Substitutions in a minibinder against Roseimicrobium thioredoxin

The target is thioredoxin from Roseimicrobium.

Target sequence: MITITDANFEAEVSDSSLPVIVDVWGDHCGSCRAMEPVLKQIATEREGQLKLCKLNLYDAPATGLRFNIRALPTFLFFKEGELVGRHSGTISKDGLLRVGGLL

Starting binder sequence: SLKIRLHLLRVAVRNVLEEILAEEPNEENEELFEEFEEVMEEIEEAFEAGDAEGFSRKMRRLKRLLQRLYRRNPGFRELIERAMERYKEVVEAA

Every structure and binding effect described here is computed, not measured.

The first design carries R86F in the binder's fourth helix, where R86 rests against target Y58. Predicted binding is about unchanged, and the starting design remains the parent. F86 also lies against Y58, so the ring may simply replace the arginine's nonpolar contact. Nearby, binder R82 leaves target H28 for Y58 and a salt bridge with target D27.

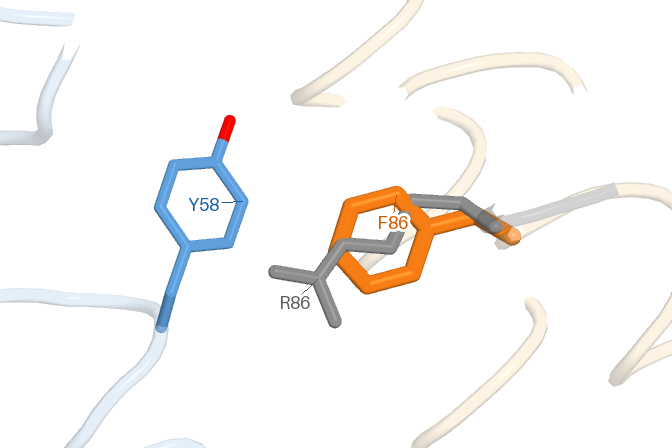
R86F beside target Y58, with the old side chain in gray, the new one in orange and target residues in blue. Dashes in these pictures mark polar contacts in a single prediction; only those that persist from model to model count as bonds in the text.

Next is V11E/R86W. V11, in the binder's first helix, sits against target L57, R70 and L72, and R86 against target Y58. The calculation suggests much poorer binding, and the parent stays. No reliable bound arrangement emerges. Burying a carboxylate between leucines would be costly, though the bulky tryptophan could also contribute.

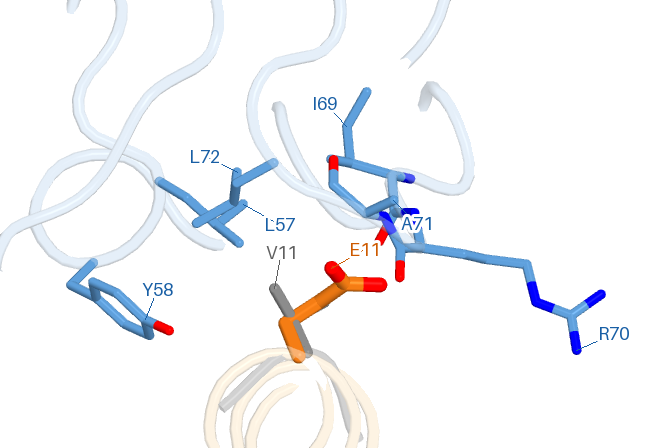
V11E laid onto the earlier design's pose, with target L57, R70 and L72.

L8Y/E41F changes a first-helix leucine that touches target L57, Y58 and P61, and a second-helix glutamate paired with target R70. Carrying both, the binder is predicted to bind far worse than the parent, and its placement is uncertain. Tyrosine may fit the leucine's site poorly, and phenylalanine cannot form a salt bridge, but the two effects cannot be separated.

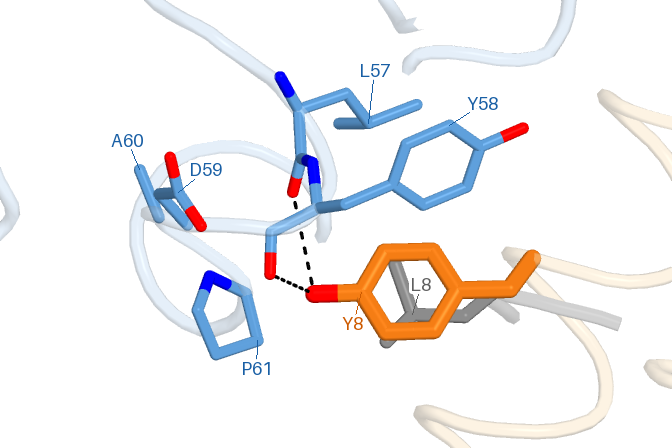
L8Y near target L57, Y58 and P61.

In E19I/R82Y, first-helix E19 starts out touching target C29 and hydrogen bonding to the backbone of G30, while fourth-helix R82 lies against target H28 and hydrogen bonds to it. The modelled interaction suffers badly, with no dependable pose, and the pair is dropped. Isoleucine has no side-chain group to hydrogen bond with G30, one plausible cause.

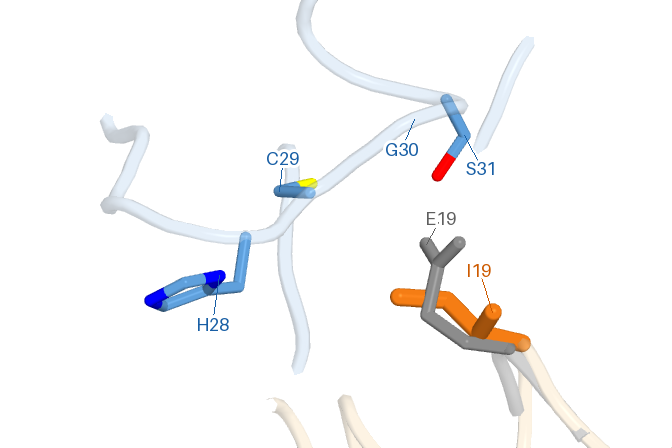
E19I beside target H28, C29, G30 and S31.

E89R reverses a charge in the fourth helix, at a position with no lasting target contact. Predicted binding improves, and this design becomes the parent. R89 makes no lasting contact either, so the interface does not explain the gain. A change in overall charge or helix stability is possible.

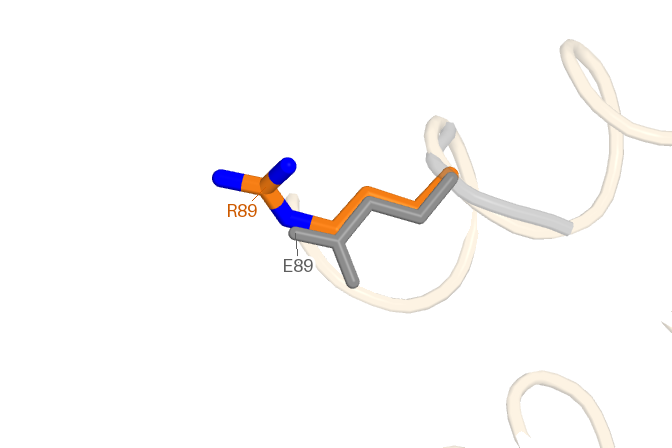
E89R, with no target residue near enough to draw.

V11H/E18L alters two first-helix residues: V11, against target L57, R70 and L72, and E18, which only grazes L72. The prediction points to much poorer binding, so neither is kept. The model finds no trustworthy pose. Histidine is larger and more polar than valine and may not fit its site, though L18 is not tested alone.

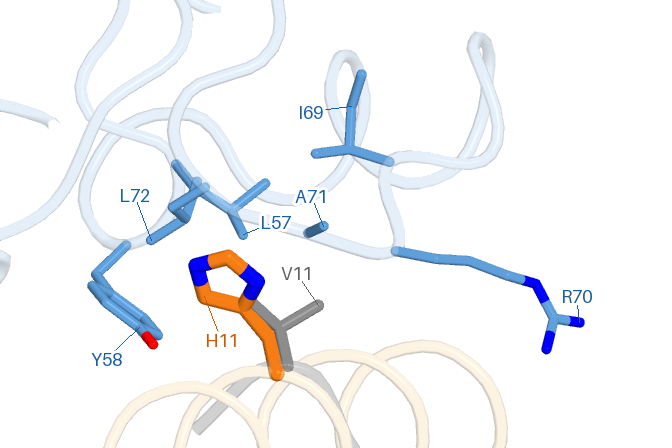
V11H overlaid on the earlier design's pose, among target L57, R70 and L72.

R14M/R82E removes first-helix R14, which touches target A71, and R82, the partner of target H28. This binder is expected to bind far worse than the parent, and it has no well-defined position on the target. E82 would put a negative charge near target D27, but the loss at position 14 may matter as well.

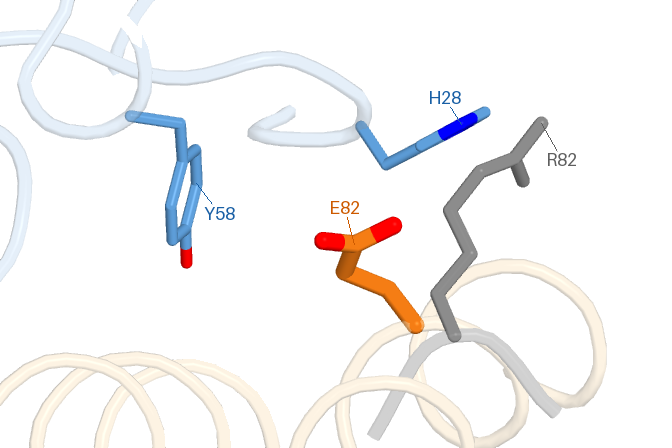
R82E near target H28 and Y58.

H7L/N15M replaces two polar first-helix residues. H7 touches target L65, N68 and I69 and hydrogen bonds to the I69 backbone, while N15 hydrogen bonds to the backbone of target H28. The computed interaction suffers, and the parent is retained. L7 now touches target L57 and L65, and M15 touches H28 and C29. Both backbone hydrogen bonds are gone, and binder L8 and L79 lose target P61 and H28, respectively. The new nonpolar contacts apparently do not make up for this.

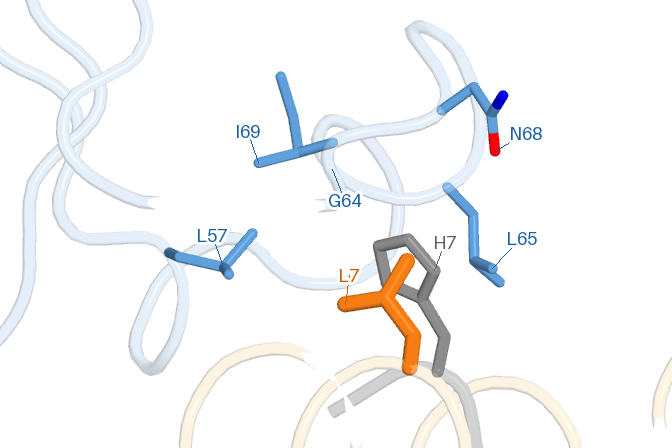
H7L with target L57, G64, L65, N68 and I69.

R14Q/E18R shifts an arginine one turn along the first helix. In the parent, R14 lies on target A71 and E18 brushes target L72. Predicted binding is sharply reduced, and the pair is discarded. Q14 only skims target R70 and A71, R18 takes up the A71 contact, and binder E19 gains a hydrogen bond to the target S31 backbone. Reaching A71 from another position seems insufficient, though the contacts hardly explain so large a drop.

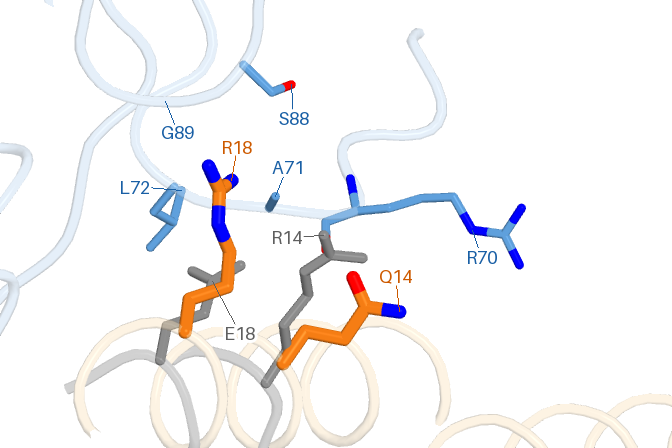
R14Q/E18R beside target R70, A71 and L72.

E19H changes only the glutamate that hydrogen bonds to the backbone of target G30. The model suggests much poorer binding, with no credible pose, and E19 stays. This single substitution isolates the position's importance. A carboxylate suits the exposed backbone NH groups at the start of a helix, where G30 lies, and histidine probably replaces it poorly, as isoleucine would.

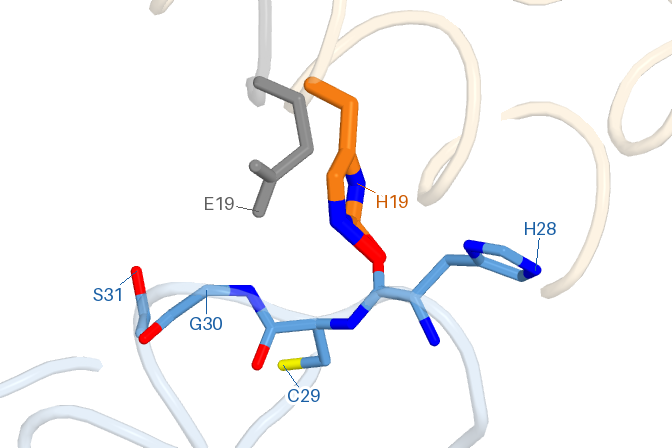
E19H next to target C29, G30 and S31.

V11L/R82T lengthens the side chain facing target L57, R70 and L72 and shortens the one on target H28. The binder is predicted to bind far worse than the parent, and it cannot be placed reliably. Every replacement of V11 so far is larger than valine, which hints at a tight site, but each comes with a second substitution.

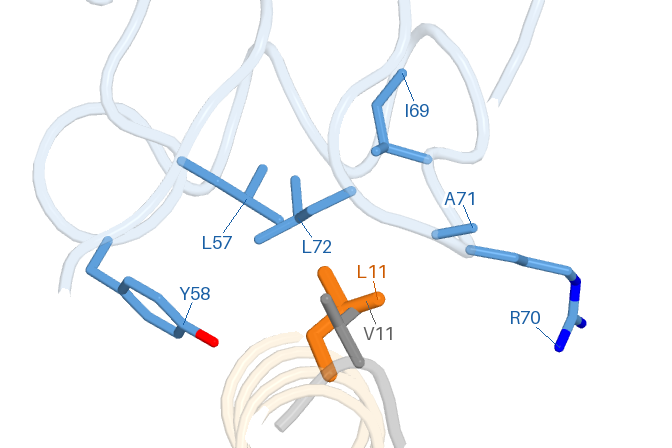
V11L among target L57, R70 and L72.

R86Y replaces the arginine lying on target Y58 with tyrosine. The predicted interaction suffers, so R86 is kept. Y86 still touches Y58, and binder E78 gains contact with target H28. These contacts do not explain why tyrosine loses ground when phenylalanine, on the earlier parent, does not.

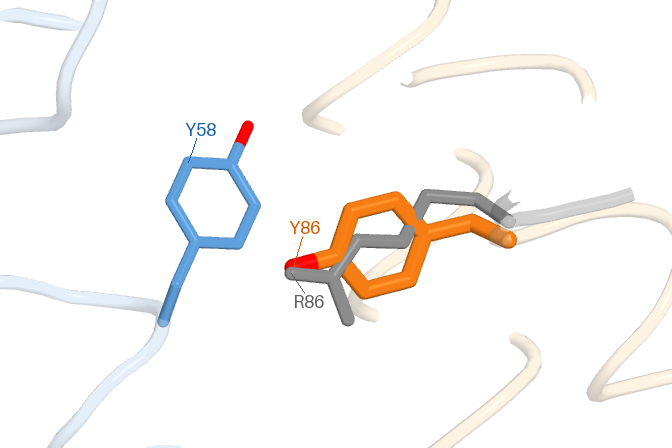
R86Y beside target Y58.

H7W/L8Y enlarges neighbouring residues: H7, on target L65, N68 and I69, and L8, on target L57, Y58 and P61. Computed binding is greatly reduced, and the parent stands. W7 spreads across target L57, P61, G64, L65 and I69 and keeps the I69 hydrogen bond. Y8 hydrogen bonds to the L57 and Y58 backbones but leaves P61, and binder K3 loses target L65. The large rings may disturb how the helix sits, despite their added contacts.

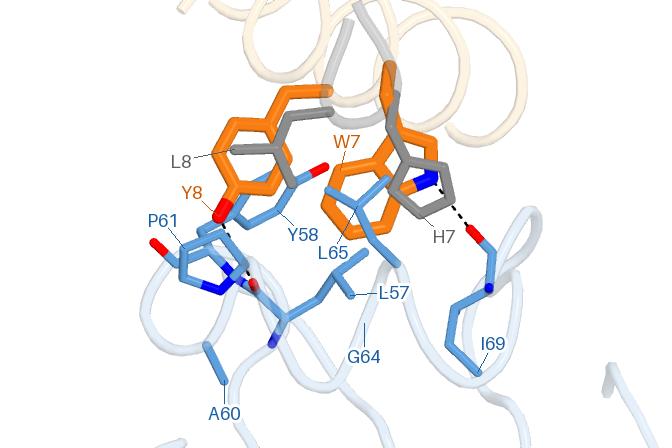
H7W/L8Y with target L57, Y58, P61, L65 and I69.

R86K keeps the positive charge at the position touching target Y58. The calculation suggests poorer binding, and the substitution is not adopted. K86 still touches Y58, so charge and contact alone seem insufficient. A flat group, as in arginine or phenylalanine, might lie better on the ring, but that does not account for the tyrosine result.

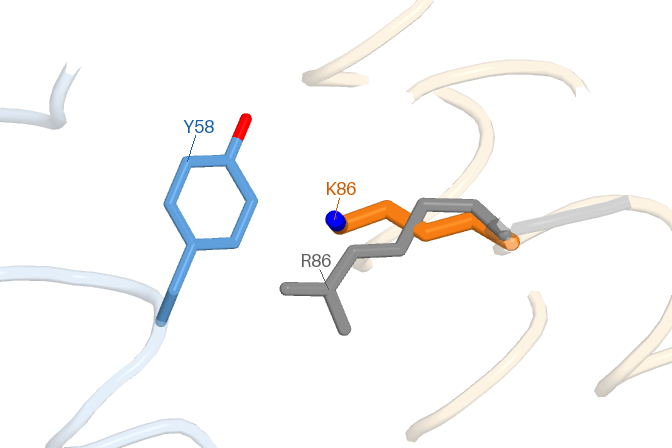
R86K beside target Y58.

K3F/E41Y changes first-helix K3, which touches target L65, and E41, which has no persistent target contact in this parent. The binder is expected to bind far worse than the parent, and both are dropped. F3 keeps the L65 contact and Y41 finds no stable partner. Binder I4 loses target P61, and binder E44 loses a salt bridge to target R70. The helices may have shifted, but the cause is unclear.

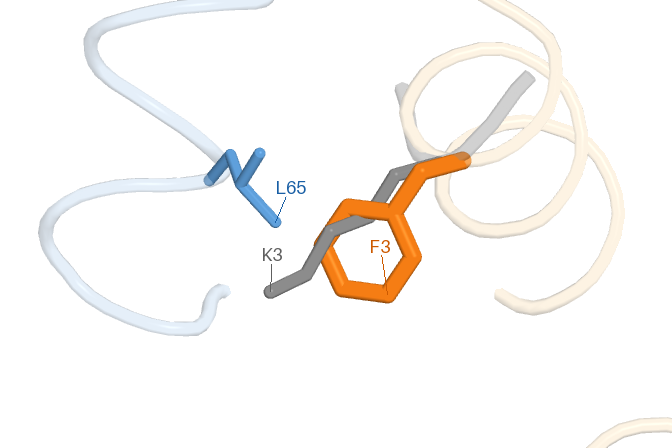
K3F against target L65.

I4E/R82F changes first-helix I4, which touches target P61, and R82, which contacts and hydrogen bonds to target H28. The modelled interaction benefits greatly, and this design becomes the parent. E4 touches target P61 and A62, while F82 lies against target D27, H28 and Y58. A phenyl ring bridging the histidine and tyrosine is a plausible source of the gain, although neither substitution is tested alone. The gain comes despite losing binder H7's packing against target I69 and the salt bridge from binder E44 to target R70.

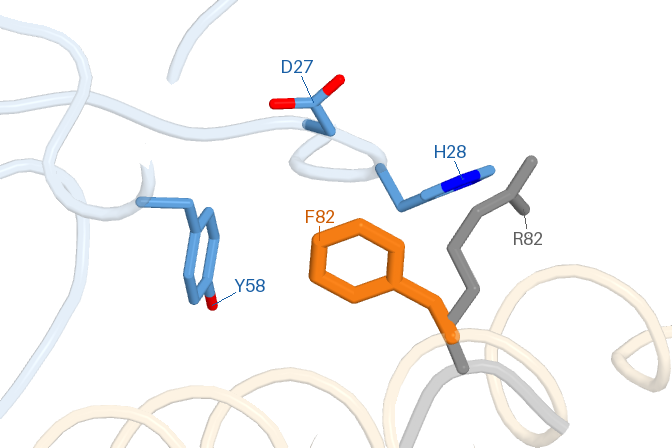
R82F with target D27, H28 and Y58.

E4I/H7N restores isoleucine where E4 touches target P61 and A62. It also replaces H7, which touches target L65 and N68 and hydrogen bonds to the G64 and I69 backbones. Predicted binding is essentially unchanged, and the parent stays. I4 touches P61, A62 and L65, while N7 keeps the L65 contact and the I69 hydrogen bond. E4 is evidently dispensable here, which points to F82 for the earlier gain, unless the two new substitutions offset each other.

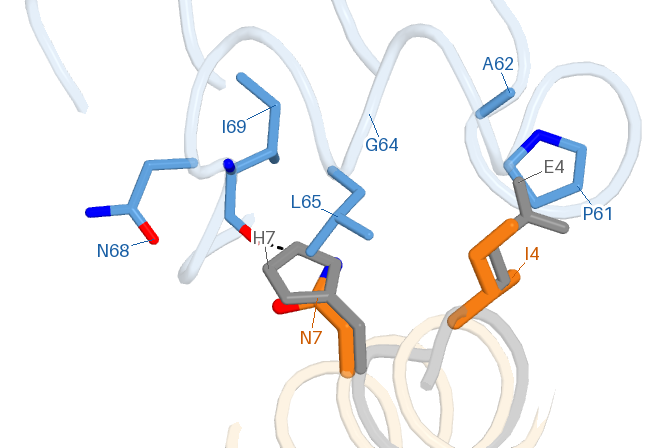
E4I/H7N near target P61, A62, L65 and I69.

H7N/F82L pairs the same H7 substitution with a change to the ring lying on target D27, H28 and Y58. The model suggests much poorer binding, and the parent is kept. L82 reaches only Y58, and N7 touches L65 without any backbone hydrogen bond. Since N7 is tolerated alongside I4 and F82, losing the ring is the likelier cause, though the missing I69 bond may contribute.

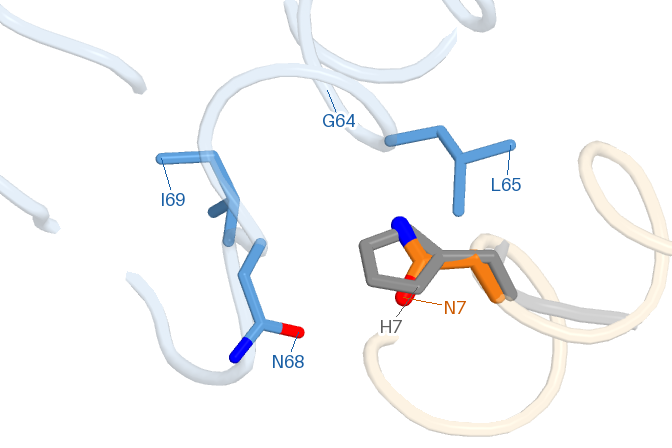
H7N beside target G64, L65, N68 and I69.

The best design overall is I4E/R82F/E89R, which is predicted to bind far better than the starting design and has a confidently modelled interface.

Final binder sequence: SLKERLHLLRVAVRNVLEEILAEEPNEENEELFEEFEEVMEEIEEAFEAGDAEGFSRKMRRLKRLLQRLYRRNPGFRELIEFAMERYKRVVEAA

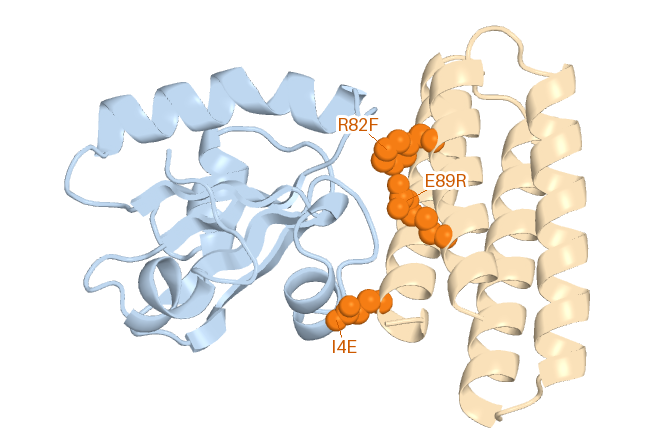
The whole final complex, with the target in pale blue, the binder in pale orange and side chains that differ from the start as orange spheres.

The predictions favor a first helix with modest nonpolar side chains at binder positions 8 and 11, leucine and valine, over target L57, Y58, P61 and L72. Around them, they favor polar residues that reach the target backbone: H7 to G64 and I69, N15 to H28, and E19 to G30. E19 has the most direct support, while position 7 can take asparagine in some settings. K3 on target L65 and R14 on target A71 are best retained, and position 4 can accept glutamate or isoleucine.

On the fourth helix, the predictions favor phenylalanine at 82 across target D27, H28 and Y58, arginine or possibly phenylalanine at 86, and arginine at 89 for reasons the contacts leave open. They disfavor larger residues at 8 and 11, nonpolar replacements for the backbone hydrogen bonders, and lysine or tyrosine at 86. Most of this evidence comes from paired substitutions, so it applies more firmly to the combinations than to any one residue.